# Mutating a minibinder against a bacterial purine nucleoside phosphorylase

The target is a purine nucleoside phosphorylase from Pseudomonadota, possibly a single domain of the protein. Its binding site is the edge of a β-sheet, flanked by a helix and several loops, and a 71-residue minibinder lays its third strand along that edge. All structures and binding changes here are computed, not measured, and reflect how a structure prediction model rates each variant's interface.

Target sequence: MGDDPARVAENRQLLAALLPGAPLWLQQVHGTDVVDADAGAGAGVRATATATATSTATSTATADADARTDAAADASDSSIQPVPCGDAAITRTPGKVLAIMTADCLPVVLAACDGSVLGMAHAGWRGLAAGVLESTVKAMRSQHNEAPLRAWIGPAIGPTAFEVGEDVRTAFLADDPDAATCFRPGVAVHKWLADLPGLARRKLHRAGVQDVTLSGHCTVTDAEHFFSYRRDGQTGRFATLAWLNGSN

Starting binder, the first lead: MSLEEKLRKIKRSLNSFSDDEKERVVREIRKGNYGFLEFKTRVGKLDIIKFLVPLDEGFTNFFIFTVTFRN

Computed backbone of the complex, before any changes:
């Protein structure tokens, strides 16, 4: 994000005035690793990510496009501050800001109904299929948290725009045959239109998160508010930021 | 805690919201609406969609901002 360093610094100052603290930015790699934001400044405990840069996906450009678009956060000067590698984060600390950058991939926010823990995940189709949401839920429940979780699926590429190949469909159907309801034939032979938000909702339901709300925004059709790699190619990213309300 | 005390606590947590936005939050909670409330605004070159989400009838909540940096 930001192309001119002076403009980037100005934008970050404007954003900082709206937030209770500095966001935990991530080096997103389309994997399943979950960073614990409470584990220290800029560091986190992470599960091994095994699904990211593997060459198992020969799918459509959209999933690959998000991977390439996410590289902008990775291009941040490491001498300024290193960022942990991961595609999700959790926190139990009110006021701690979690952050996910996307331009078509899903930003998913999860919170315990009692306000005890917050999670956020970057779910492109690869990370989604590999279990990034399930890993996030598991991390949120790891300290005897028993309160129900609630999820919000933010702006992402919508079901009328996400054309994918058979390899993507096969990846989701491998362990969930009913995920077929999230795909309909595309215009071209061997192509499908995928309901990526719907696939995420299915994963969340199967992980025991029943209360799932969709933002209803499609990044492709709403160019006024959102960047979209599928629409524009190399472009910027928008941030989804979340934090627990403080008890004070 | 009474509903009024809870509403005062929530309003204090909404420092980044305008007075109109705060009153909409209070109005929706009084109606029993604990769903996502969406607010659109612009701050300089930031396009922001803000969500305030009550988590339960105790008015625990969290904030979600989607922020696009425009040229």
């Amino acid at each position: 994000m930001g192309d001119d360093p002076a403009r980037v610094a100005e934008n970050r100052q404007l954003l900082a005035a709206l937030l209770p603290g500095a966001p935990l930015w991530l080096q997103q790699v389309h994997g399943t690793d979950v960073v614990d934001a409470d584990a220290g400044a800029g560091a986190g405990v992470r599960a091994t990510a095994t699904a990211t840069a593997t060459s198992t996906a020969t799918s459509t450009a959209t999933a690959d496009a998000d991977a390439r678009t996410d590289a902008a956060a990775d291009a941040s000067d490491s001498s300024i501050q290193p960022v942990p590698c991961g595609d999700a984060a959790i926190t139990r600390t009110p006021g701690k800001v979690l952050a996910i950058m996307t331009a078509d991939c899903l930003p998913v926010v999860l919170a315990a109904c009692d306000g005890s823990v917050l999670g956020m995940a970057h779910a492109g189709w690869r990370g989604l299929a590999a279990g990034v949401l399930e890993s996030t839920v598991k991390a949120m429940r790891s300290q005897h948290n028993e309160a129900p979780l609630r999820a919000w699926i933010g702006p992402a590429i919508g079901p009328t725009a996400f054309e994918v190949g058979e390899d993507v469909r096969t990846a989701f159907l491998a362990d969930d045959p009913d995920a077929a309801t999230c795909f309909r034939p595309g215009v071209a032979v061997h192509k499908w239109l995928a309901d990526l938000p719907g696939l995420a909702r299915r994963k969340l339901h199967r992980a025991g998160v029943q209360d799932v709300t969709l933002s209803g925004h499609c990044t492709v059709t709403d160019a006024e508010h959102f960047f979209s790699y599928r629409r524009d190619g190399q472009t910027g990213r928008f941030a989804t930021l979340a934090w627990l309300n403080g008890s004070n | 805690m009474s509903l009024e005390e809870k509403l005062r606590k929530i309003k204090r947590s909404l420092n980044s919201f305008s007075d109109d936005e705060k009153e909409r939050v209070v109005r929706e909670i009084r109606k029993g609406n604990y769903g996502f409330l969406e607010f659109k605004t612009r701050v300089g070159k930031l396009d922001i969609i803000k969500f305030l989400v009550p988590l339960d009838e105790g008015f625990t909540n969290f904030f979600i901002f989607t922020v696009t940096f425009r040229n």

1. F36S is predicted to be harmful. In the starting binder, the loop residue Phe36 rests against target Arg150, Trp152 and Thr213, whereas serine only grazes Thr213. A small polar side chain probably leaves this patch poorly covered. The starting binder remains the current lead.

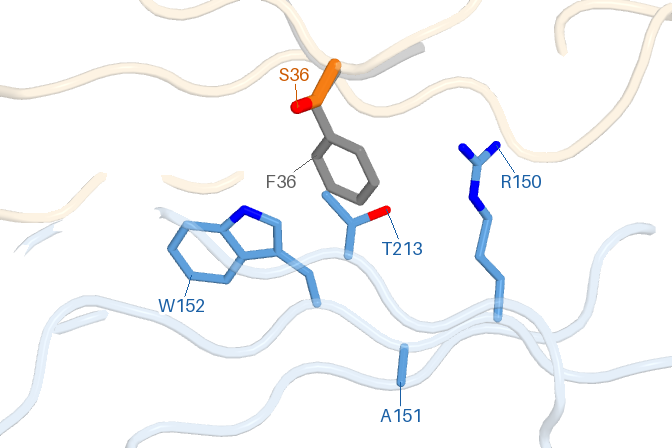
F36S beside target Arg150, Trp152 and Thr213, with the old side chain in gray, the new one in orange and target residues in blue. These views use one predicted model apiece and draw its polar contacts as dashes; the text follows the consensus of the predictions, so the two can differ.

2. E38H is predicted to destabilize the complex. Glu38, on the binder's first strand, forms a hydrogen bond with target His217, while histidine finds no lasting partner. The flexible carboxylate seems better placed to meet the target's imidazole ring, and Glu38 stays.

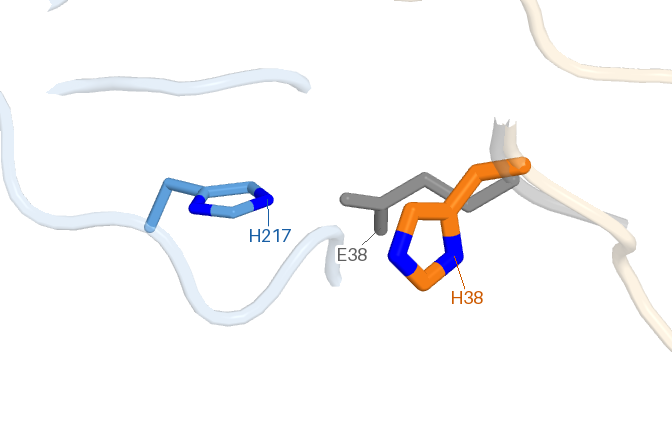
E38H with target His217.

3. F36L is predicted to be helpful. Leucine gives up the phenyl ring's close contacts and only brushes target Trp152 and Ser215. Elsewhere, binder Glu38 and Phe51 settle against target His217, and binder Val53 against Trp152, although some hydrogen bonds to target Asn245 are lost. A smaller residue that is still nonpolar may let the neighboring strands sit closer. This mutant becomes the current lead.

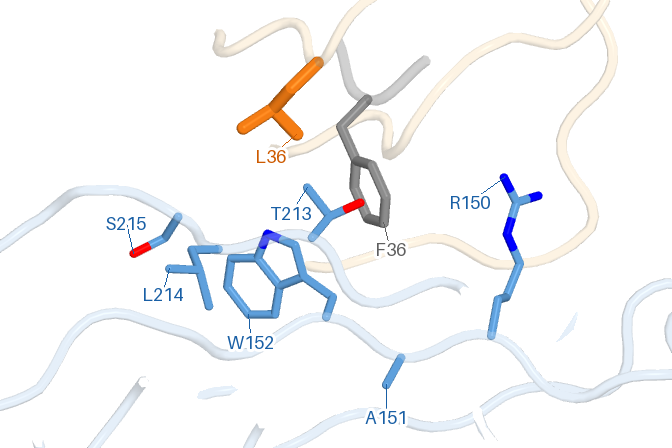
F36L among target Arg150, Trp152, Thr213 and Ser215.

4. N61L, in the binder's third strand, is predicted to be harmful. Both residues pair with target Asn245 through the backbone, but Asn61 also hydrogen-bonds to the backbone of target Cys113 and lies against Gly115. Leucine's side chain cannot form that bond, and losing hold of this target loop plausibly explains the result. The lead is unchanged.

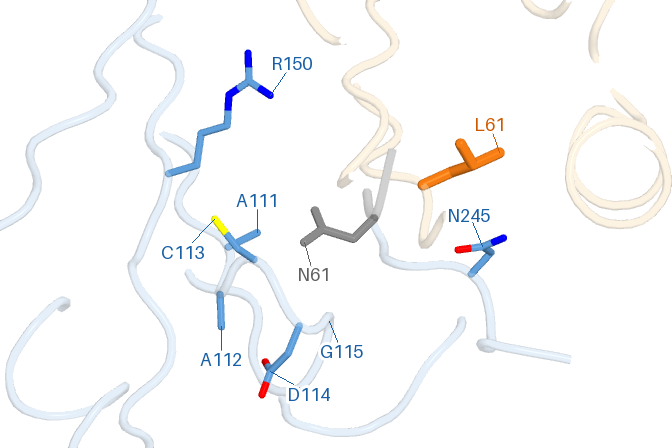
N61L near target Cys113, Gly115 and Asn245.

5. Together, K9N, E38N and T68M are predicted to destabilize the complex. Binder position 9 loses a faint contact with target Asn248, and the shorter Asn38 no longer hydrogen-bonds to target His217. Met68 spreads over target His225, Phe226 and Phe227 but lacks threonine's bond to the His225 backbone. The missing hydrogen bonds may outweigh the added packing, though no single mutation can be blamed. None is kept.

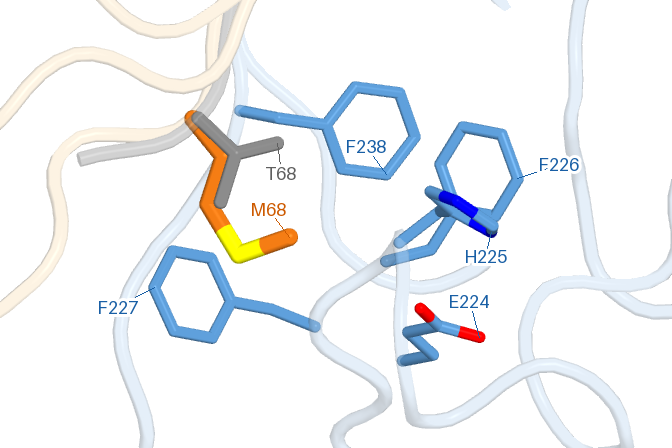
T68M beside target His225, Phe226 and Phe227.

6. I64L is predicted to be very harmful. Either side chain reaches from the binder's third strand to target Val109 and Trp152, and the only contact lost is between binder Phe65 and target Leu19. That hardly explains so large an effect. Isoleucine's β-branched shape, which generally suits strands, may matter here, and it is retained.

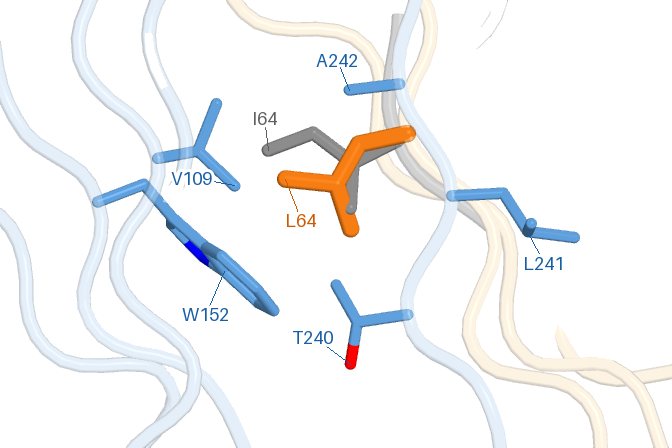
I64L with target Val109 and Trp152.

7. S13V is predicted to destabilize the complex strongly. In the current lead, Ser13 of the binder's helix just reaches target Asn245, and valine sits against it more fully. Serine hydrogen-bonds to Asn245 in several other variants, so a hydroxyl may suit this polar neighbor better, but the size of the penalty is unexplained. Serine stays.

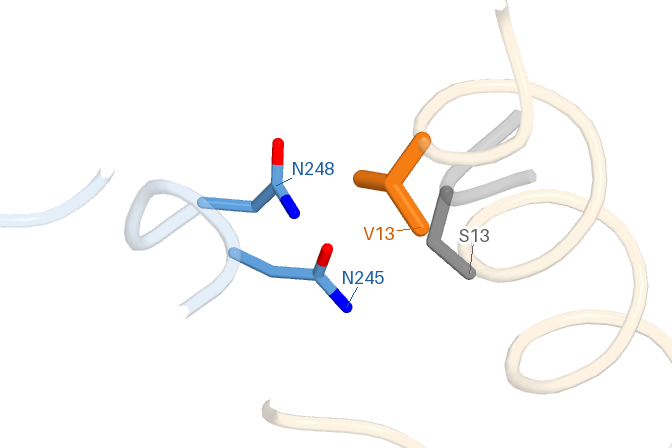
S13V near target Asn245 and Asn248.

8. The I49H mutation is predicted to do considerable harm. Like isoleucine, histidine at this second-strand position lies against target His225 and Phe226. However, binder Lys40 loses its packing with His225, as do binder Glu38 and Phe51 with target His217. The polar ring may be a poor match for Phe226 and unsettle its neighbors. The mutant is dropped.

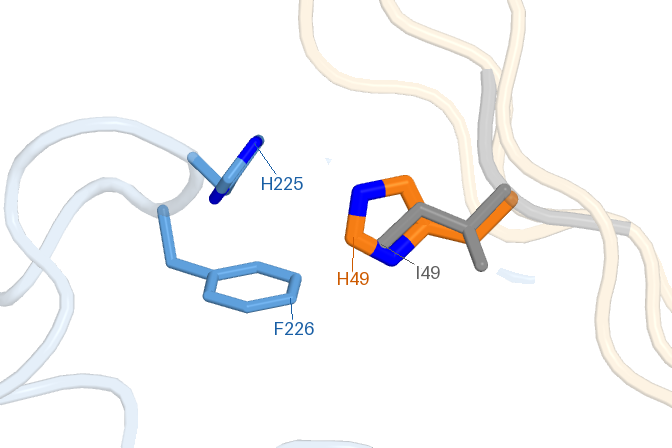
I49H against target His225 and Phe226.

9. The combination of V53L, P54V and T60K is predicted to be strongly destabilizing. Binder residue 53 shifts from target Trp152 to Arg150, and residue 54 keeps its backbone bond to Arg150. Lys60 meets target Asp114 and Asn248 but loses threonine's backbone bond to Asn245. Packing around target His217 also thins. Removing proline's rigidity or adding a long lysine could be costly, but the effects cannot be separated. The lead stands.

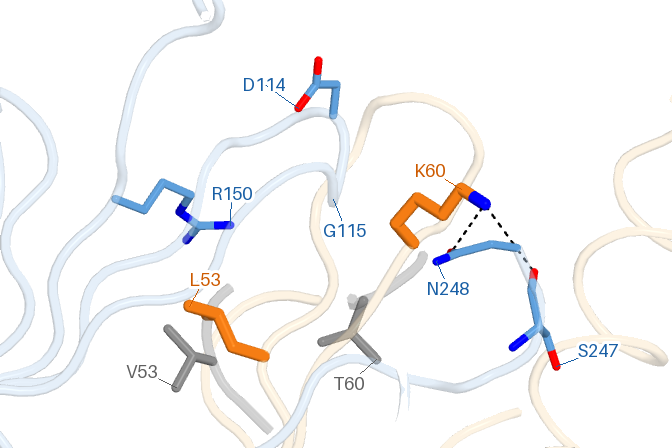
T60K and V53L with target Asp114, Arg150 and Asn248, the old binder superimposed on the new pose.

10. K40T is predicted to be harmful. Lys40, on the binder's first strand, leans against target His225, which threonine scarcely reaches. Lysine offers a long hydrocarbon stem as well as a charge, and that reach is probably what counts. It remains in the lead.

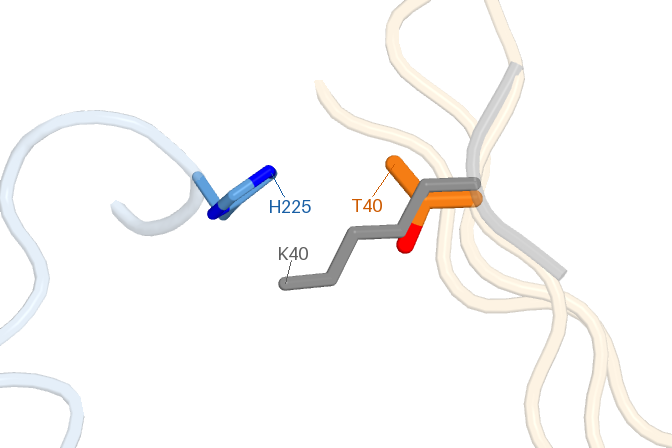
K40T with target His225.

11. For K9T, the prediction is a less stable complex. The binder's helix loses its glancing contact with target Asn248, and binder Glu38 fits less closely against target His217. These small changes offer no firm explanation. Lys9 is kept.

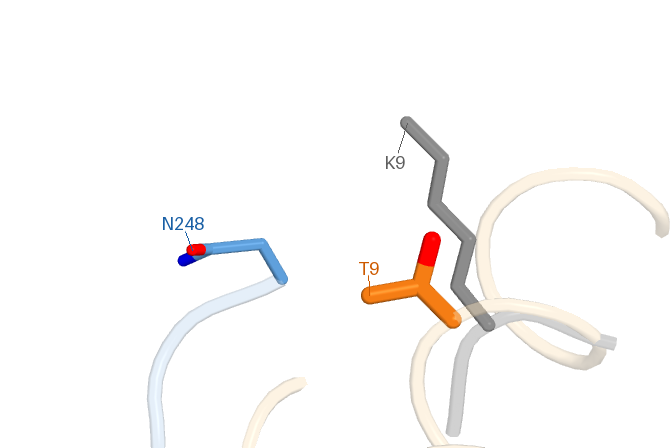
K9T near target Asn248.

12. A mutant carrying L36T, F51W and V53S is predicted to be harmful. Binder Thr36 stays at the fringe of target Trp152, while Trp51 adds target Ser215 to its partners. Ser53 exchanges nonpolar contact with Trp152 for a hydrogen bond to target Arg150. Making the surroundings of Trp152 more polar may be unfavorable, though the bulkier Trp51 could also contribute. All three are discarded.

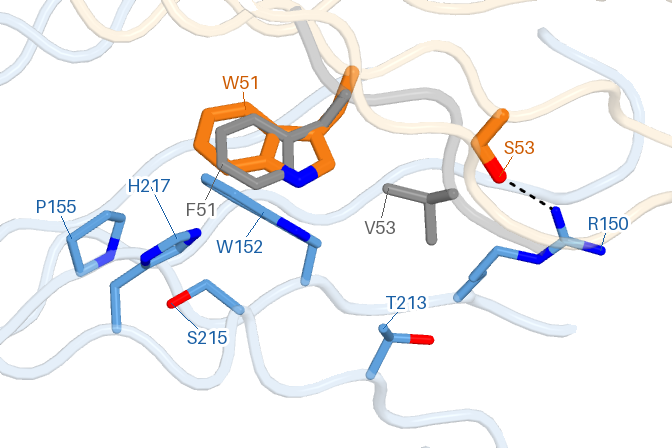
F51W and V53S among target Arg150, Trp152, Ser215 and His217.

13. Together, V53L, F62L and T66V are predicted to stabilize the complex. Binder Leu53 reaches target Arg150 in place of Trp152. Leu62 keeps target Val109, Ala111 and Leu244 but releases Leu118, and Val66 keeps target Pro155 and Phe238 but releases Thr240. Valine preserves threonine's branching while replacing a hydroxyl with a methyl, which may suit those nonpolar neighbors, although the credit belongs to the set. This mutant becomes the current lead, carrying V53L, which was also part of the unfavorable mutant 9.

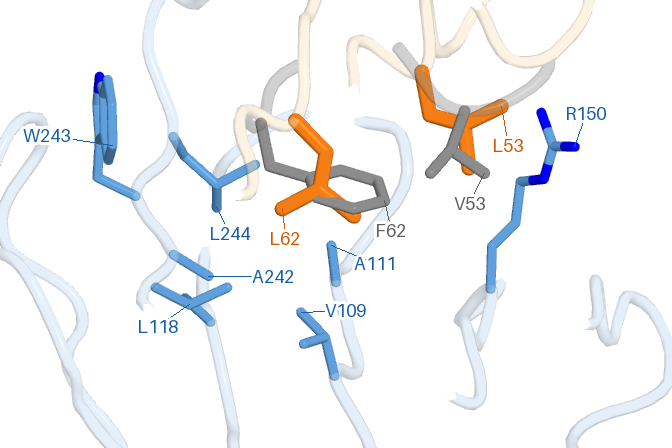
F62L and V53L with target Val109, Ala111, Leu118, Arg150 and Leu244.

14. I49L, I64Y and F65M are jointly predicted to be very harmful. Binder Leu49 still meets target Phe226, Tyr64 still meets target Val109 and Trp152, and Met65 adds target Leu18. Among the losses is a hydrogen bond from binder Ser16 to the Leu18 backbone. The result echoes mutants 6 and 8, where these isoleucines were replaced singly, and suggests that shape matters even when partners are unchanged. None of the three is adopted.

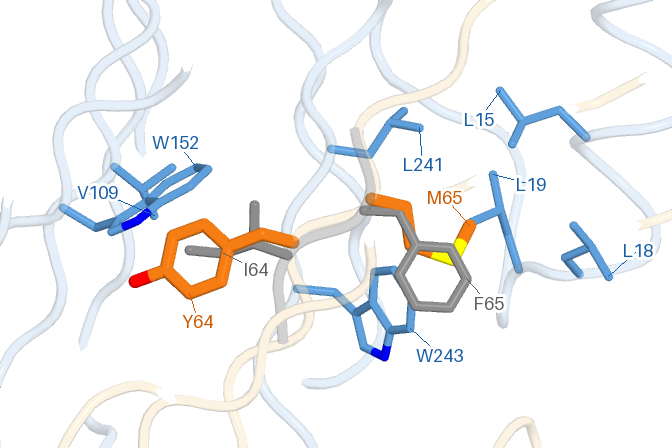
F65M and I64Y beside target Leu18, Leu19, Val109, Trp152 and Trp243.

15. N61L, made this time on the current lead, is predicted to be helpful. Here Asn61 has only its backbone pairing with target Asn245, without the Cys113 and Gly115 contacts that mutant 4 sacrificed. Leucine keeps the pairing and adds packing and another backbone bond to Asn245, which also gains a hydrogen bond from binder Ser13. The reversal probably arises because asparagine now has less to lose. The mutation joins the lead.

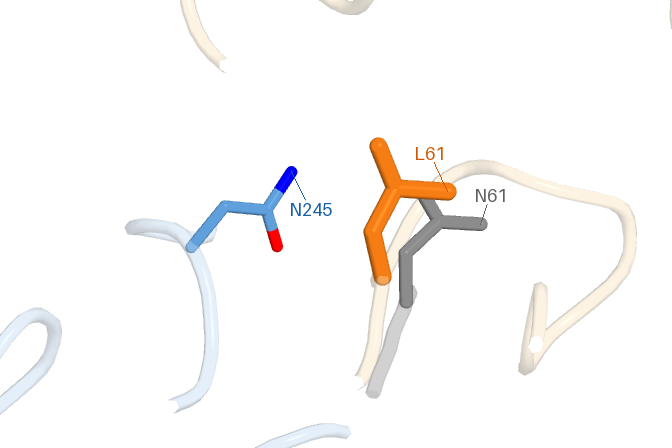
N61L with target Asn245.

16. K9G is predicted to be harmless, with no clear gain. The binder gives up only its light touch on target Asn248. Threonine lost the same contact in an earlier lead and fared worse, so that contact alone is unlikely to decide the outcome. The lead retains Lys9.

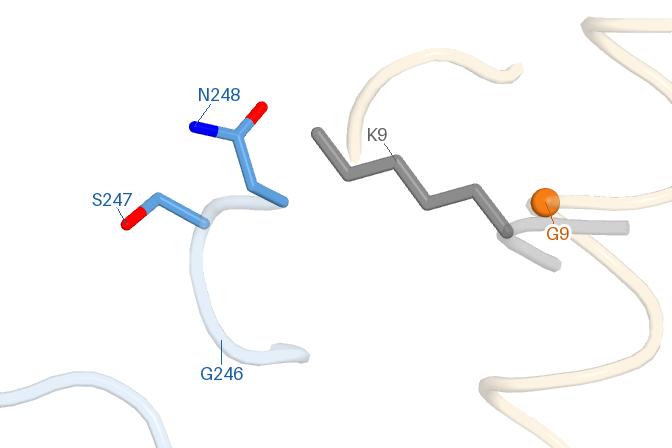
K9G near target Gly246, Ser247 and Asn248.

17. L46W is predicted to leave the complex about as stable as before. Leu46, on the binder's second strand, nestles against Leu14 and Leu15 of the target helix. Tryptophan keeps Leu15, trades Leu14 for target Met1 and Asn11, and hydrogen-bonds to the Asn11 backbone. There seems to be room for a large ring, but the new contacts bring no net benefit, and Leu46 stays.

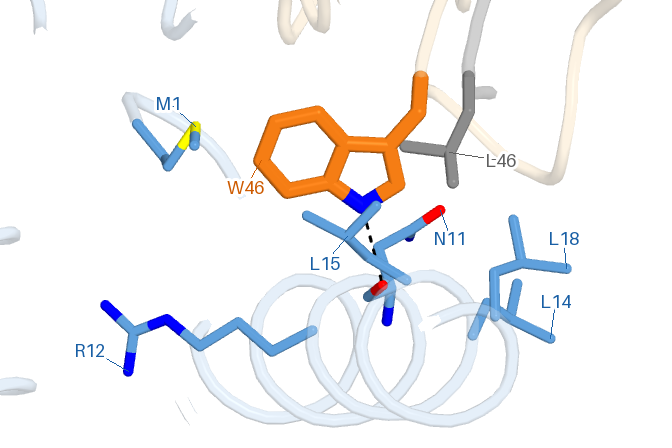
L46W among target Met1, Asn11, Leu14 and Leu15.

18. Combining L53M, D56N and F65Y is predicted to destabilize the complex. Binder Met53 stays against target Arg150, and Asn56 gains a hydrogen bond to the backbone of target Cys113. Tyr65 keeps its backbone pairing with target Leu241 but loses side-chain contact with it. An added hydroxyl may be unwelcome among the target's leucines, though this mutant does not isolate it. The lead is unchanged.

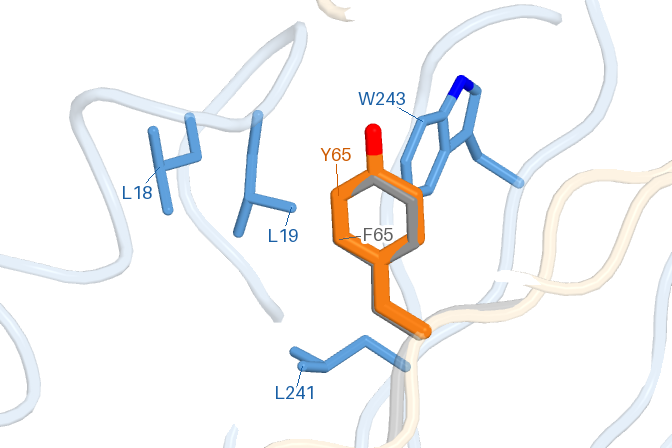
F65Y with target Leu18, Leu19, Leu241 and Trp243.

The best design overall is mutant 15, which carries F36L, V53L, N61L, F62L and T66V. It is predicted to form a far more stable complex than the starting binder, and its interface is modelled with confidence.

Final binder: MSLEEKLRKIKRSLNSFSDDEKERVVREIRKGNYGLLEFKTRVGKLDIIKFLLPLDEGFTLLFIFVVTFRN

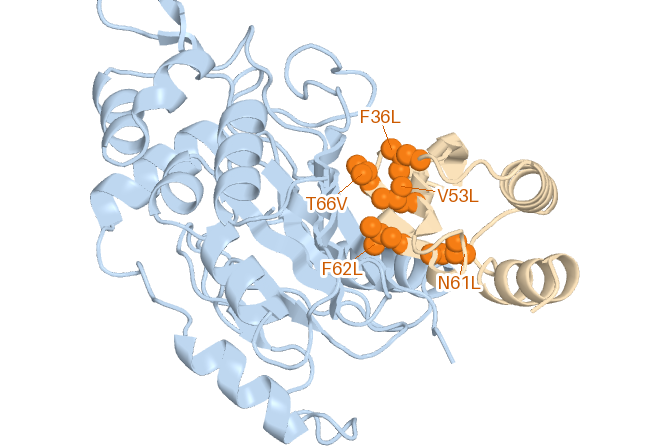
The whole final complex, with the target in pale blue, the binder in pale orange and side chains that differ from the start as orange spheres.

Against this target, the predictions favor a strand whose backbone, at binder positions 61, 63, 65 and 67, pairs with target Asn245, Trp243, Leu241 and Ala239. Its side chains are mostly nonpolar: Ile64 against target Val109 and Trp152, Phe65 against target Leu19 and Trp243, and Leu62 and Val66, which are favored as a set with Leu53. At binder position 61, asparagine is preferred while it holds the target's Cys113 loop, and leucine once it does not.

Around that strand, the predictions favor a medium-sized nonpolar residue at binder position 36 beside target Trp152, and isoleucine at 49 against target Phe226. Polar partners are also preferred, with binder Ser13, Glu38 and Lys40 near target Asn245, His217 and His225, respectively, while binder position 46 accepts leucine or tryptophan. The changes to avoid are replacing Ile49 or Ile64, putting valine at 13, shortening Lys40 and placing small polar residues beside target Trp152.